Substitutions in a minibinder against a DUF669 domain-containing protein

Target sequence: MSGFNLDFNNTFEGFQKIDDGVYEVVIESAAEDATQGGAEFTNFTMVIRNDLDQPFKNQKIWERVFKAKATGTYNMLMFNTIGKAAGLEPGKTYNTFDELLNDYRGKPVQVFVQNETSEYNGKTYENLNVKKWSPTKFPNVQHQFKQKDNNSGNPMNSAPQINDSDLPF

Starting binder sequence: MTPQEYLEQMGQYARQRGSARAELVIRLLDKAFDKAKSMPESELKEFAREMMPFIRKVEEYLDMPGEISEEGLYEYFIYLKRNQ

Co-folded model of the target and the binder:
């Protein structure tokens, strides 16, 4: 077949502030990190699925789960909550925490989110917070992840290194 | 989305990442915005142009679409200065 076809499911929508609401997402990653002050957390990065008719396709939603300061360990409540919503196998045993985190990757989840006021450095801001985790209504995932360019000239780092020298003043 | 709304979303993305690197990004953005507020308006077009490579790096780090233009950044700097 020669000629040209339009795909009206693949149109430019622009980058927008995500409205309060219910979205079908996929967990892109669950990875440990830390604040500058050394507070450790796991960050769940979720992407609004592009294989369903919903707004804000491909935009991201995050959930940080912090270790408890008193114990230096995670309270597993949120990991259980997200895992149940993601359909992780009940009773599965993981040999390491990283095995658990890898099991979230690629799993679809339904989230309810709200924009809420929070404080950062003495100022108030709006942040998008997950208020409820539920099993997806669309378990057959056809979401197309963006493939990041693995620069062969600098294979050690796929993300930019940002530091003070990046300011021109 | 307006330049103001876009740059506010940039801050939101950084705050929700919450890592030490994201915190540094917030501080560097704040330094840039504070400098814009202290400059004469006649210098802000050139400053916006000079800042674009940094803004593009932040957009890439935060996985944002890169939609803000040099003119949009200049408009934001003007907004910041006039709303002190």
């Amino acid at each position: 077949m020669s000629g040209f076809n339009l795909d009206f499911n693949n149109t430019f929508e622009g980058f927008q502030k995500i409205d309060d609401g219910v979205y079908e997402v996929v967990i892109e990653s669950a990875a440990e990190d830390a604040t500058q002050g050394g507070a450790e957390f796991t960050n769940f990065t979720m992407v609004i699925r592009n294989d369903l008719d919903q707004p804000f396709k491909n935009q991201k939603i995050w959930e940080r789960v912090f270790k408890a300061k008193a114990t230096g360990t995670y309270n597993m409540l949120m990991f259980n909550t997200i895992g149940k919503a993601a359909g992780l196998e009940p009773g599965k045993t993981y040999n390491t925490f990283d095995e658990l985190l890898n099991d979230y990757r690629g799993k679809p989840v339904q989230v309810f989110v709200q924009n809420e006021t929070s404080e950062y450095n003495g100022k108030t801001y709006e942040n998008l917070n997950v208020k409820k985790w539920s099993p997806t209504k669309f378990p057959n995932v056809q979401h197309q992840f963006k493939q990041k360019d693995n620069n062969s000239g600098n294979p050690m780092n796929s993300a930019p290194q940002i530091n003070d020298s990046d300011l021109p003043f | 989305m307006t330049p103001q709304e876009y740059l506010e979303q940039m801050g939101q993305y950084a705050r929700q990442r919450g890592s030490a690197r994201a915190e540094l990004v917030i501080r560097l953005l704040d330094k840039a915005f504070d400098k814009a507020k202290s400059m004469p308006e006649s210098e802000l077009k050139e400053f916006a142009r000079e800042m674009m490579p940094f803004i593009r790096k932040v957009e890439e780090y935060l996985d944002m679409p890169g939609e803000i233009s040099e003119e949009g950044l200049y408009e934001y700097f003007i907004y910041l200065k006039r709303n002190q």

All structures and outcomes here are computational predictions, not measurements.

Problem. Binder F54 and K57, both in helix 3, become F54N and K57R. F54 packs against target D166 and L167, while K57 forms a salt bridge with D166 and a hydrogen bond to the Q161 backbone. Does predicted binding exceed, match or fall short of the starting design's?

Solution. It falls short, so the starting design stays. R57 keeps the salt bridge but loses the hydrogen bond. N54 hydrogen-bonds to the target's D166 backbone but leaves L167. Lost nonpolar packing may be the cost, though either substitution could be responsible.

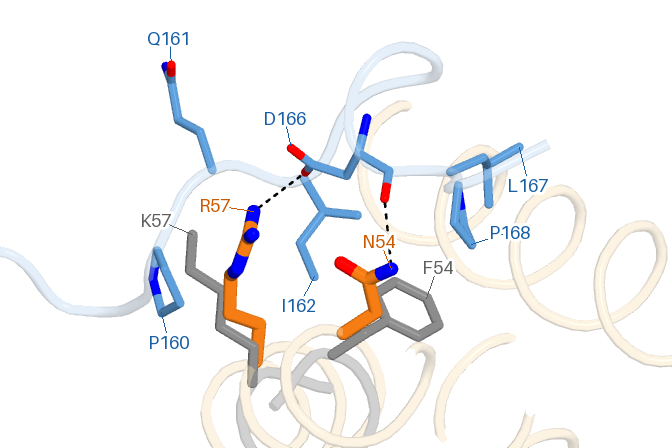
K57R and F54N near target Q161, D166 and L167, with old side chains gray, new ones orange and target residues blue. Only one of the repeated predictions is pictured each time, with dashes for its possible hydrogen bonds; the description keeps to bonds found in a majority of the models.

Problem. Binder Q9, in helix 1, lies against target F15 and K17. Label Q9M a predicted gain, loss or neutral change.

Solution. A gain, and Q9M is carried forward. M9 packs against target F15 and Q16, while binder Y13 shifts from F15 to target K60. Nonpolar methionine probably suits the aromatic ring better than an amide does.

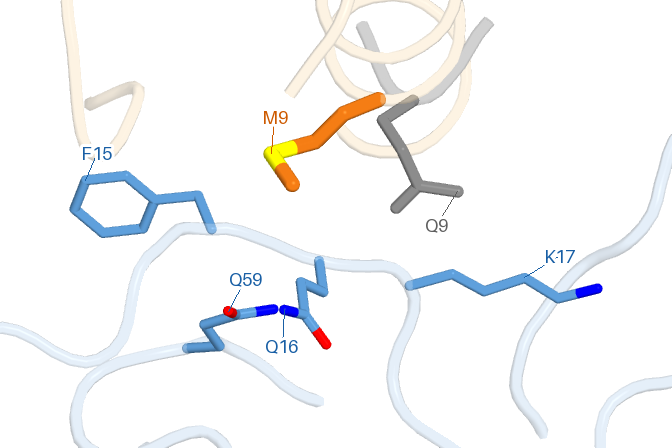
Q9M beside target F15, Q16 and K17.

Problem. Binder A32, in helix 2, touches target F169. Is A32I expected to enhance or reduce affinity relative to the best design so far?

Solution. Neither is expected, and A32 stays. The larger isoleucine meets target L167 instead of F169, apparently trading one nonpolar contact for another.

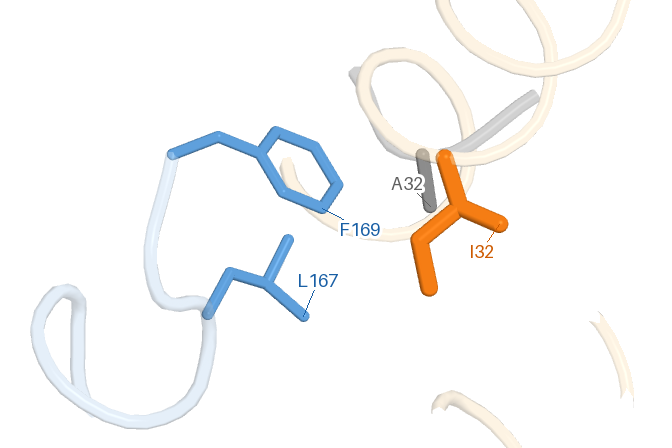
A32I with target L167 and F169.

Problem. Binder R21, in helix 2, hydrogen-bonds to target Q161, and K57 pairs with target D166. Will R21E with K57D let the binder engage more strongly in the model?

Solution. No, far less strongly, and both are dropped. No reliable bound arrangement emerges. Two positive charges turn negative near the target's acidic tail, so repulsion is a plausible cause.

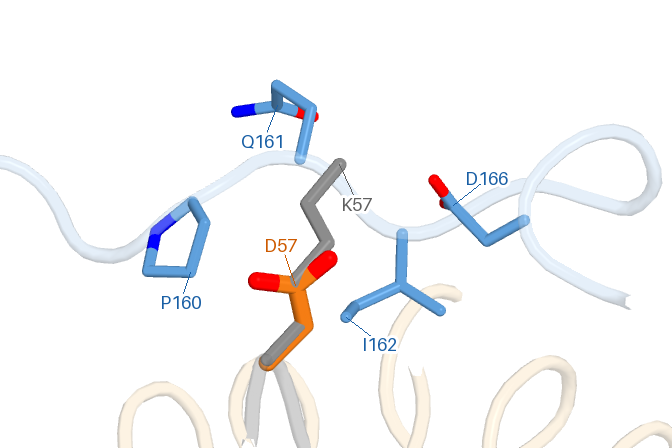
K57D, laid onto the earlier design's pose, near target P160, Q161, I162 and D166.

Problem. Binder I26, in helix 2, rests on target Y120, and binder Y61, in helix 3, on target P160 and I162. Does predicted binding survive I26D with Y61I intact?

Solution. No, it weakens, and neither is kept. I61 retains both partners, but D26 finds no stable contact. Aspartate is probably a poor replacement against the tyrosine ring, though Y61I may also contribute.

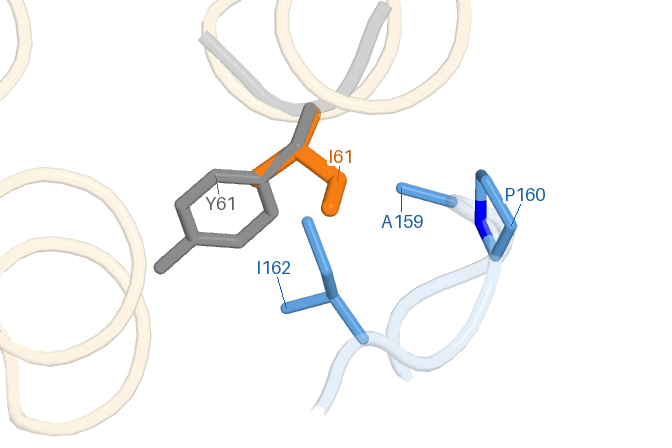
Y61I beside target A159, P160 and I162.

Problem. Binder M51, in helix 3, contacts target P168 and F169, and binder loop residue P65 contacts target F15. Determine how M51F with P65H compares in predicted binding with the best design so far.

Solution. It falls far short and is discarded. F51 meets target L167 and P168 but not F169, and H65 only grazes F15. Loosening the fit at two separate aromatic residues may explain the drop.

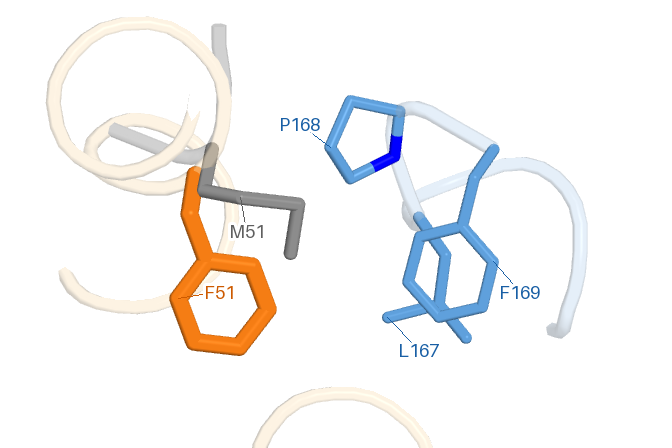
M51F with target L167, P168 and F169.

Problem. Binder L24, in helix 2, only brushes target I162, N163 and D164, and binder E50, in helix 3, is in faint contact with target P168. Is L24T with E50K a predicted gain, loss or neutral change?

Solution. A gain, and both join Q9M. K50 packs against target P168, while T24 stays peripheral. Binder R27 and K31 now form salt bridges with target D164. Added positive charge probably suits the acidic tail, but neither substitution is tested alone.

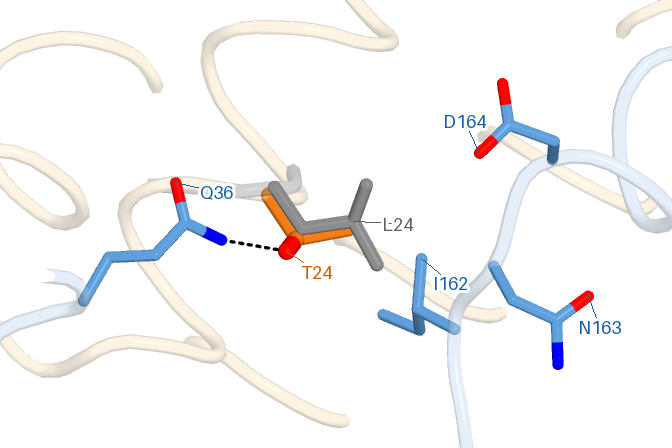
L24T near target Q36, I162, N163 and D164.

Problem. Binder R15, in helix 1, lies against target Y120 and Y125, and binder F54 against target D166 and L167. Is R15Y with F54L expected to raise or lower affinity?

Solution. It is expected to lower it, so neither is adopted. Y15 keeps both tyrosines and hydrogen-bonds to target S118. However, L54 misses L167, as N54 does, and the backbones of binder Q16 and R17 lose their hydrogen bonds to target N43. These losses may outweigh the additions.

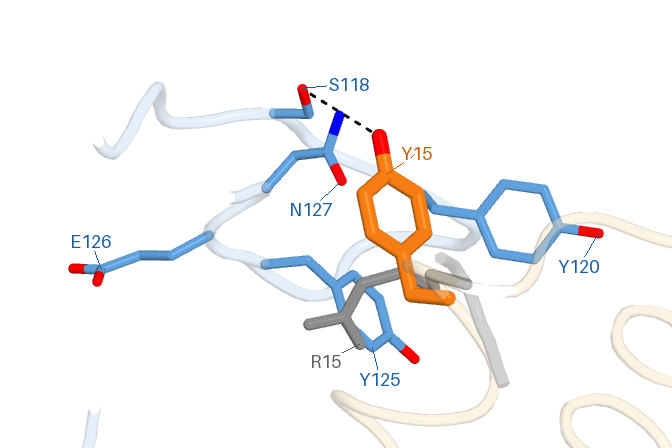
R15Y among target S118, Y120, Y125 and N127.

Problem. Binder G18, in a loop, makes a backbone hydrogen bond to target R64, and binder K35, in helix 2, touches target F169. Will G18D with K35Q strengthen predicted engagement?

Solution. No, it weakens greatly, and both are set aside. D18 gains a salt bridge with target R64 and Q35 still touches F169, so the contacts explain little. Perhaps the loop needs glycine's flexibility, since binder R17 loses its backbone bond to target N43.

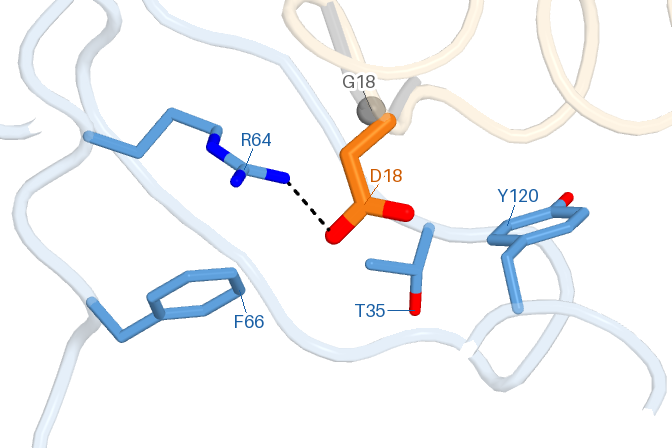
G18D near target T35, R64, F66 and Y120.

Problem. Binder I26 contacts target Y120, and its helix 2 neighbor L28 nestles against target I162, N163, D164 and L167. Does modelled binding come through I26T with L28E intact?

Solution. No, it drops sharply, and neither is retained. T26 has no lasting contact with the target. E28 places a negative charge beside target D164, whose salt bridge with binder R27 disappears. Repulsion and lost packing probably combine.

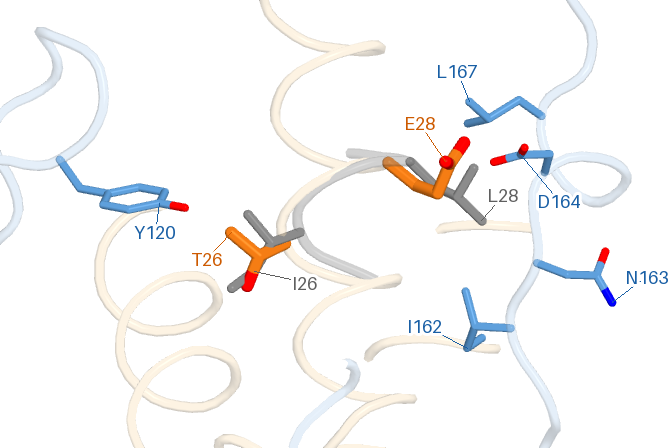
L28E and I26T with target Y120, I162, N163, D164 and L167.

Problem. Binder S19, in the loop before helix 2, touches target D33. Does S19G retain, exceed or fall short of the predicted binding of the best design so far?

Solution. It retains it, and S19 stays. G19 only skims the target, while nearby backbone hydrogen bonds are both gained and lost. The serine side chain seems to contribute little.

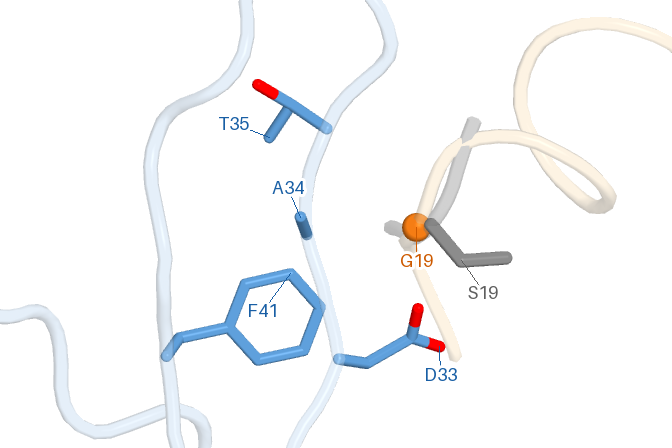
S19G beside target D33, A34, T35 and F41.

Problem. Binder D30, in helix 2, has no consistent target partner, while K57 packs against target I162 and forms its salt bridge with D166. Classify D30H with K57G as a predicted gain, loss or neutral change.

Solution. A loss, so both are dropped. H30 scarcely reaches target Y125, and G57 cannot form the salt bridge. That missing charge pair is a likely cause, and glycine may also destabilize helix 3.

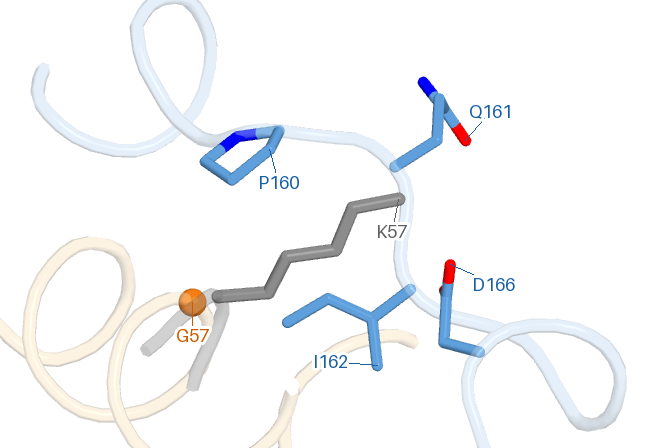
K57G near target P160, I162 and D166.

Problem. Binder A20, in helix 2, makes a backbone-to-backbone hydrogen bond with target A34 and touches Q36, while binder I26 rests on target Y120. Is A20V with I26L expected to enhance or reduce affinity?

Solution. It is expected to reduce it, and neither is kept. Both positions hold the same partners, so the contacts do not explain the result. Side-chain shape may matter at either site.

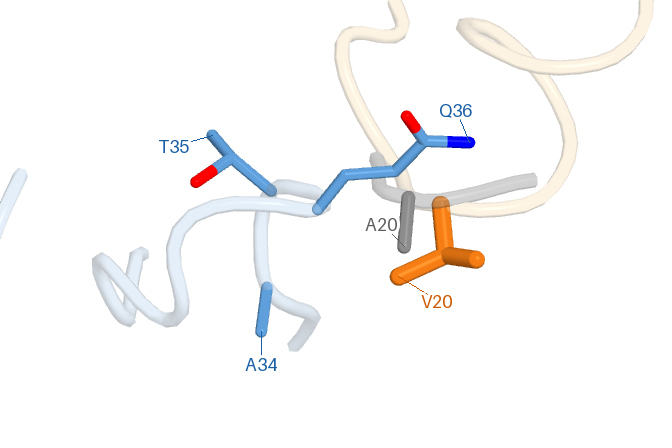
A20V beside target A34, T35 and Q36.

Problem. Binder Q16, in helix 1, packs against target W62 and N127 and hydrogen-bonds to N43 and the L128 backbone. Will Q16N make the modelled binder engage more strongly?

Solution. No, about as strongly, so the best design so far is unchanged. The shorter asparagine keeps target W62 and the backbone bond to N43 but loses N127 and L128, suggesting that those contacts are dispensable.

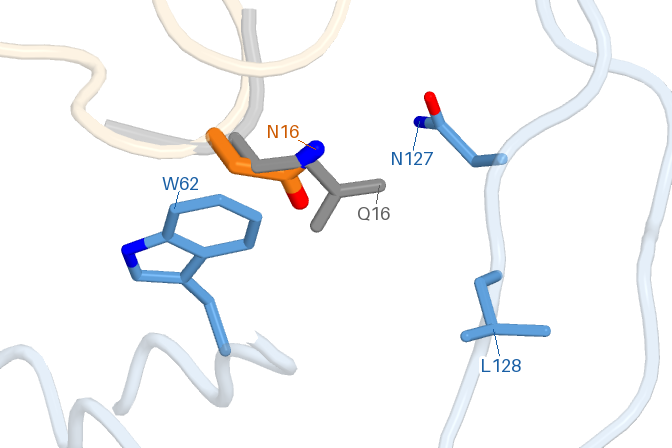
Q16N with target W62, N127 and L128.

Problem. Binder Q16 has those same partners, and binder R21 now hydrogen-bonds to the target's A159 backbone. Does predicted binding survive Q16N with R21L intact?

Solution. Yes, and it improves, so both are carried forward. L21 packs against target I162, as does binder F54, and N16 hydrogen-bonds to target N127. Since Q16N alone is neutral, R21L probably drives the gain by extending the nonpolar cluster around I162, perhaps with help from N16.

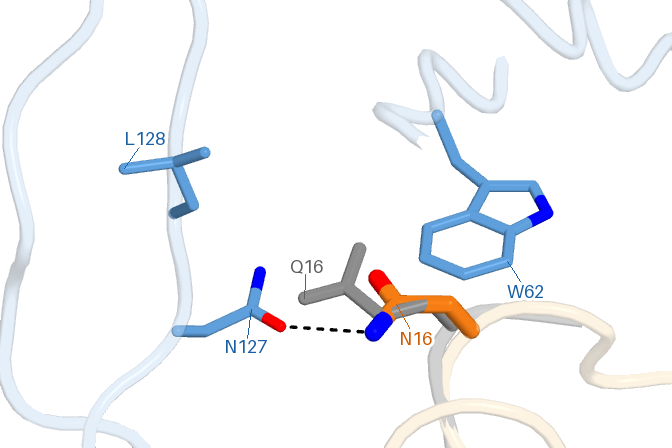
Q16N in this double variant, near target W62, N127 and L128.

Problem. Binder K31, in helix 2, forms a salt bridge with target D164 and lies against L167 and F169, while binder F54 covers target I162, D166 and L167. Determine whether K31Y with F54G matches, exceeds or trails the best design so far in predicted binding.

Solution. It trails badly and is discarded. The model cannot place the binder with confidence. Removing both a charge pair and a large aromatic side chain probably undermines the hold on the target's tail.

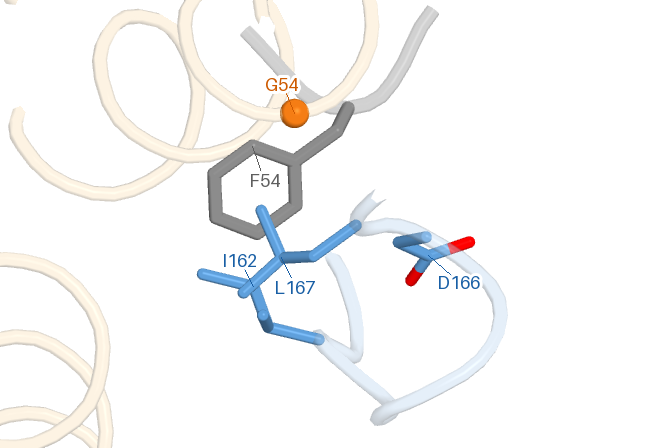
F54G with target I162, D166 and L167.

Problem. Binder L28 contacts target N163, D164 and L167. Binder loop residue D63 sits near the like charge of target E28 and forms salt bridges with K60, K146 and K148. Label L28M with D63K a predicted gain, loss or neutral change.

Solution. A loss, and neither is adopted. K63 touches target K148 but forfeits the salt bridges, probably because it brings positive charge among lysines. M28 trades target D164 for I162, and binder R27 loses its bridge to D164, so either substitution may share the cost.

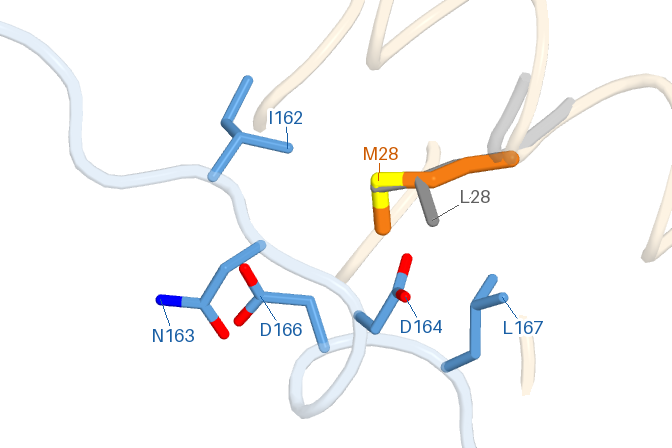
L28M among target I162, N163, D164 and L167.

Problem. Binder S19 touches target D33, and binder I26 packs against target Y120. Is S19R with I26V expected to raise or lower affinity?

Solution. It is expected to lower it greatly, and both are dropped. The predicted complex is too uncertain to show contacts. Arginine may crowd a site that tolerates serine and glycine, or valine may cover Y120 poorly.

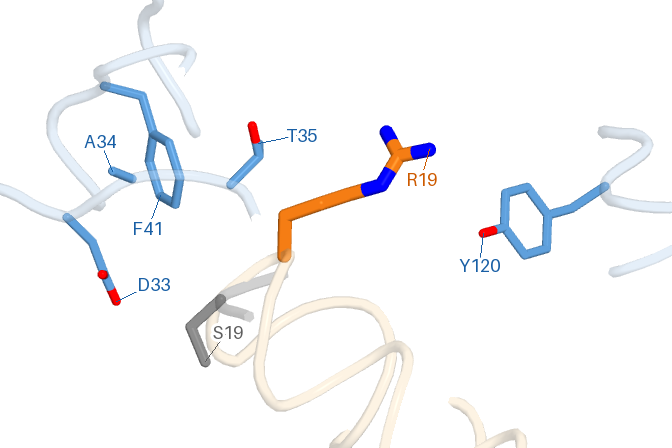
S19R near target D33, A34, T35 and F41.

The best design overall carries Q9M, Q16N, R21L, L24T and E50K. It is predicted to bind far better than the starting design, with a confidently modelled interface.

Final binder sequence: MTPQEYLEMMGQYARNRGSALAETVIRLLDKAFDKAKSMPESELKEFARKMMPFIRKVEEYLDMPGEISEEGLYEYFIYLKRNQ

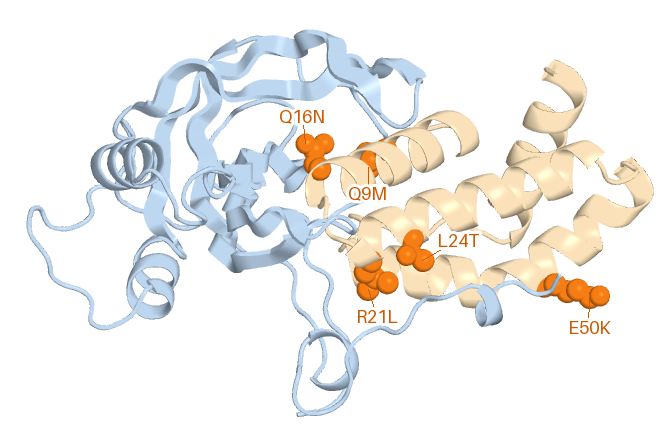
The whole final complex, with the target pale blue, the binder pale orange and side chains that differ from the start as orange spheres.

The predictions favor a binder that holds the target's tail with nonpolar side chains bordered by positive charges. Binder L21, V25, F54 and Y61 surround target I162, while L28, M51 and F54 cover L167, and F47 and M51 meet F169. Binder R27 and K31 pair with target D164, K57 pairs with D166, and K50 rests on P168.

Elsewhere, they favor methionine at binder position 9 against target F15, an amide at 16 beside target W62, isoleucine at 26 against target Y120, and an acid at 63 among the target's lysines. Small residues at 18 to 20 appear to suit the region where the binder's backbone bonds to target N43 and A34.

The predictions disfavor new acids facing the tail, smaller side chains at 54, a positive charge at 63 and added bulk at 18 to 20. Every variant replacing I26 or K57 also fares worse. These cautions all come from paired substitutions, so the role of each single position remains an inference.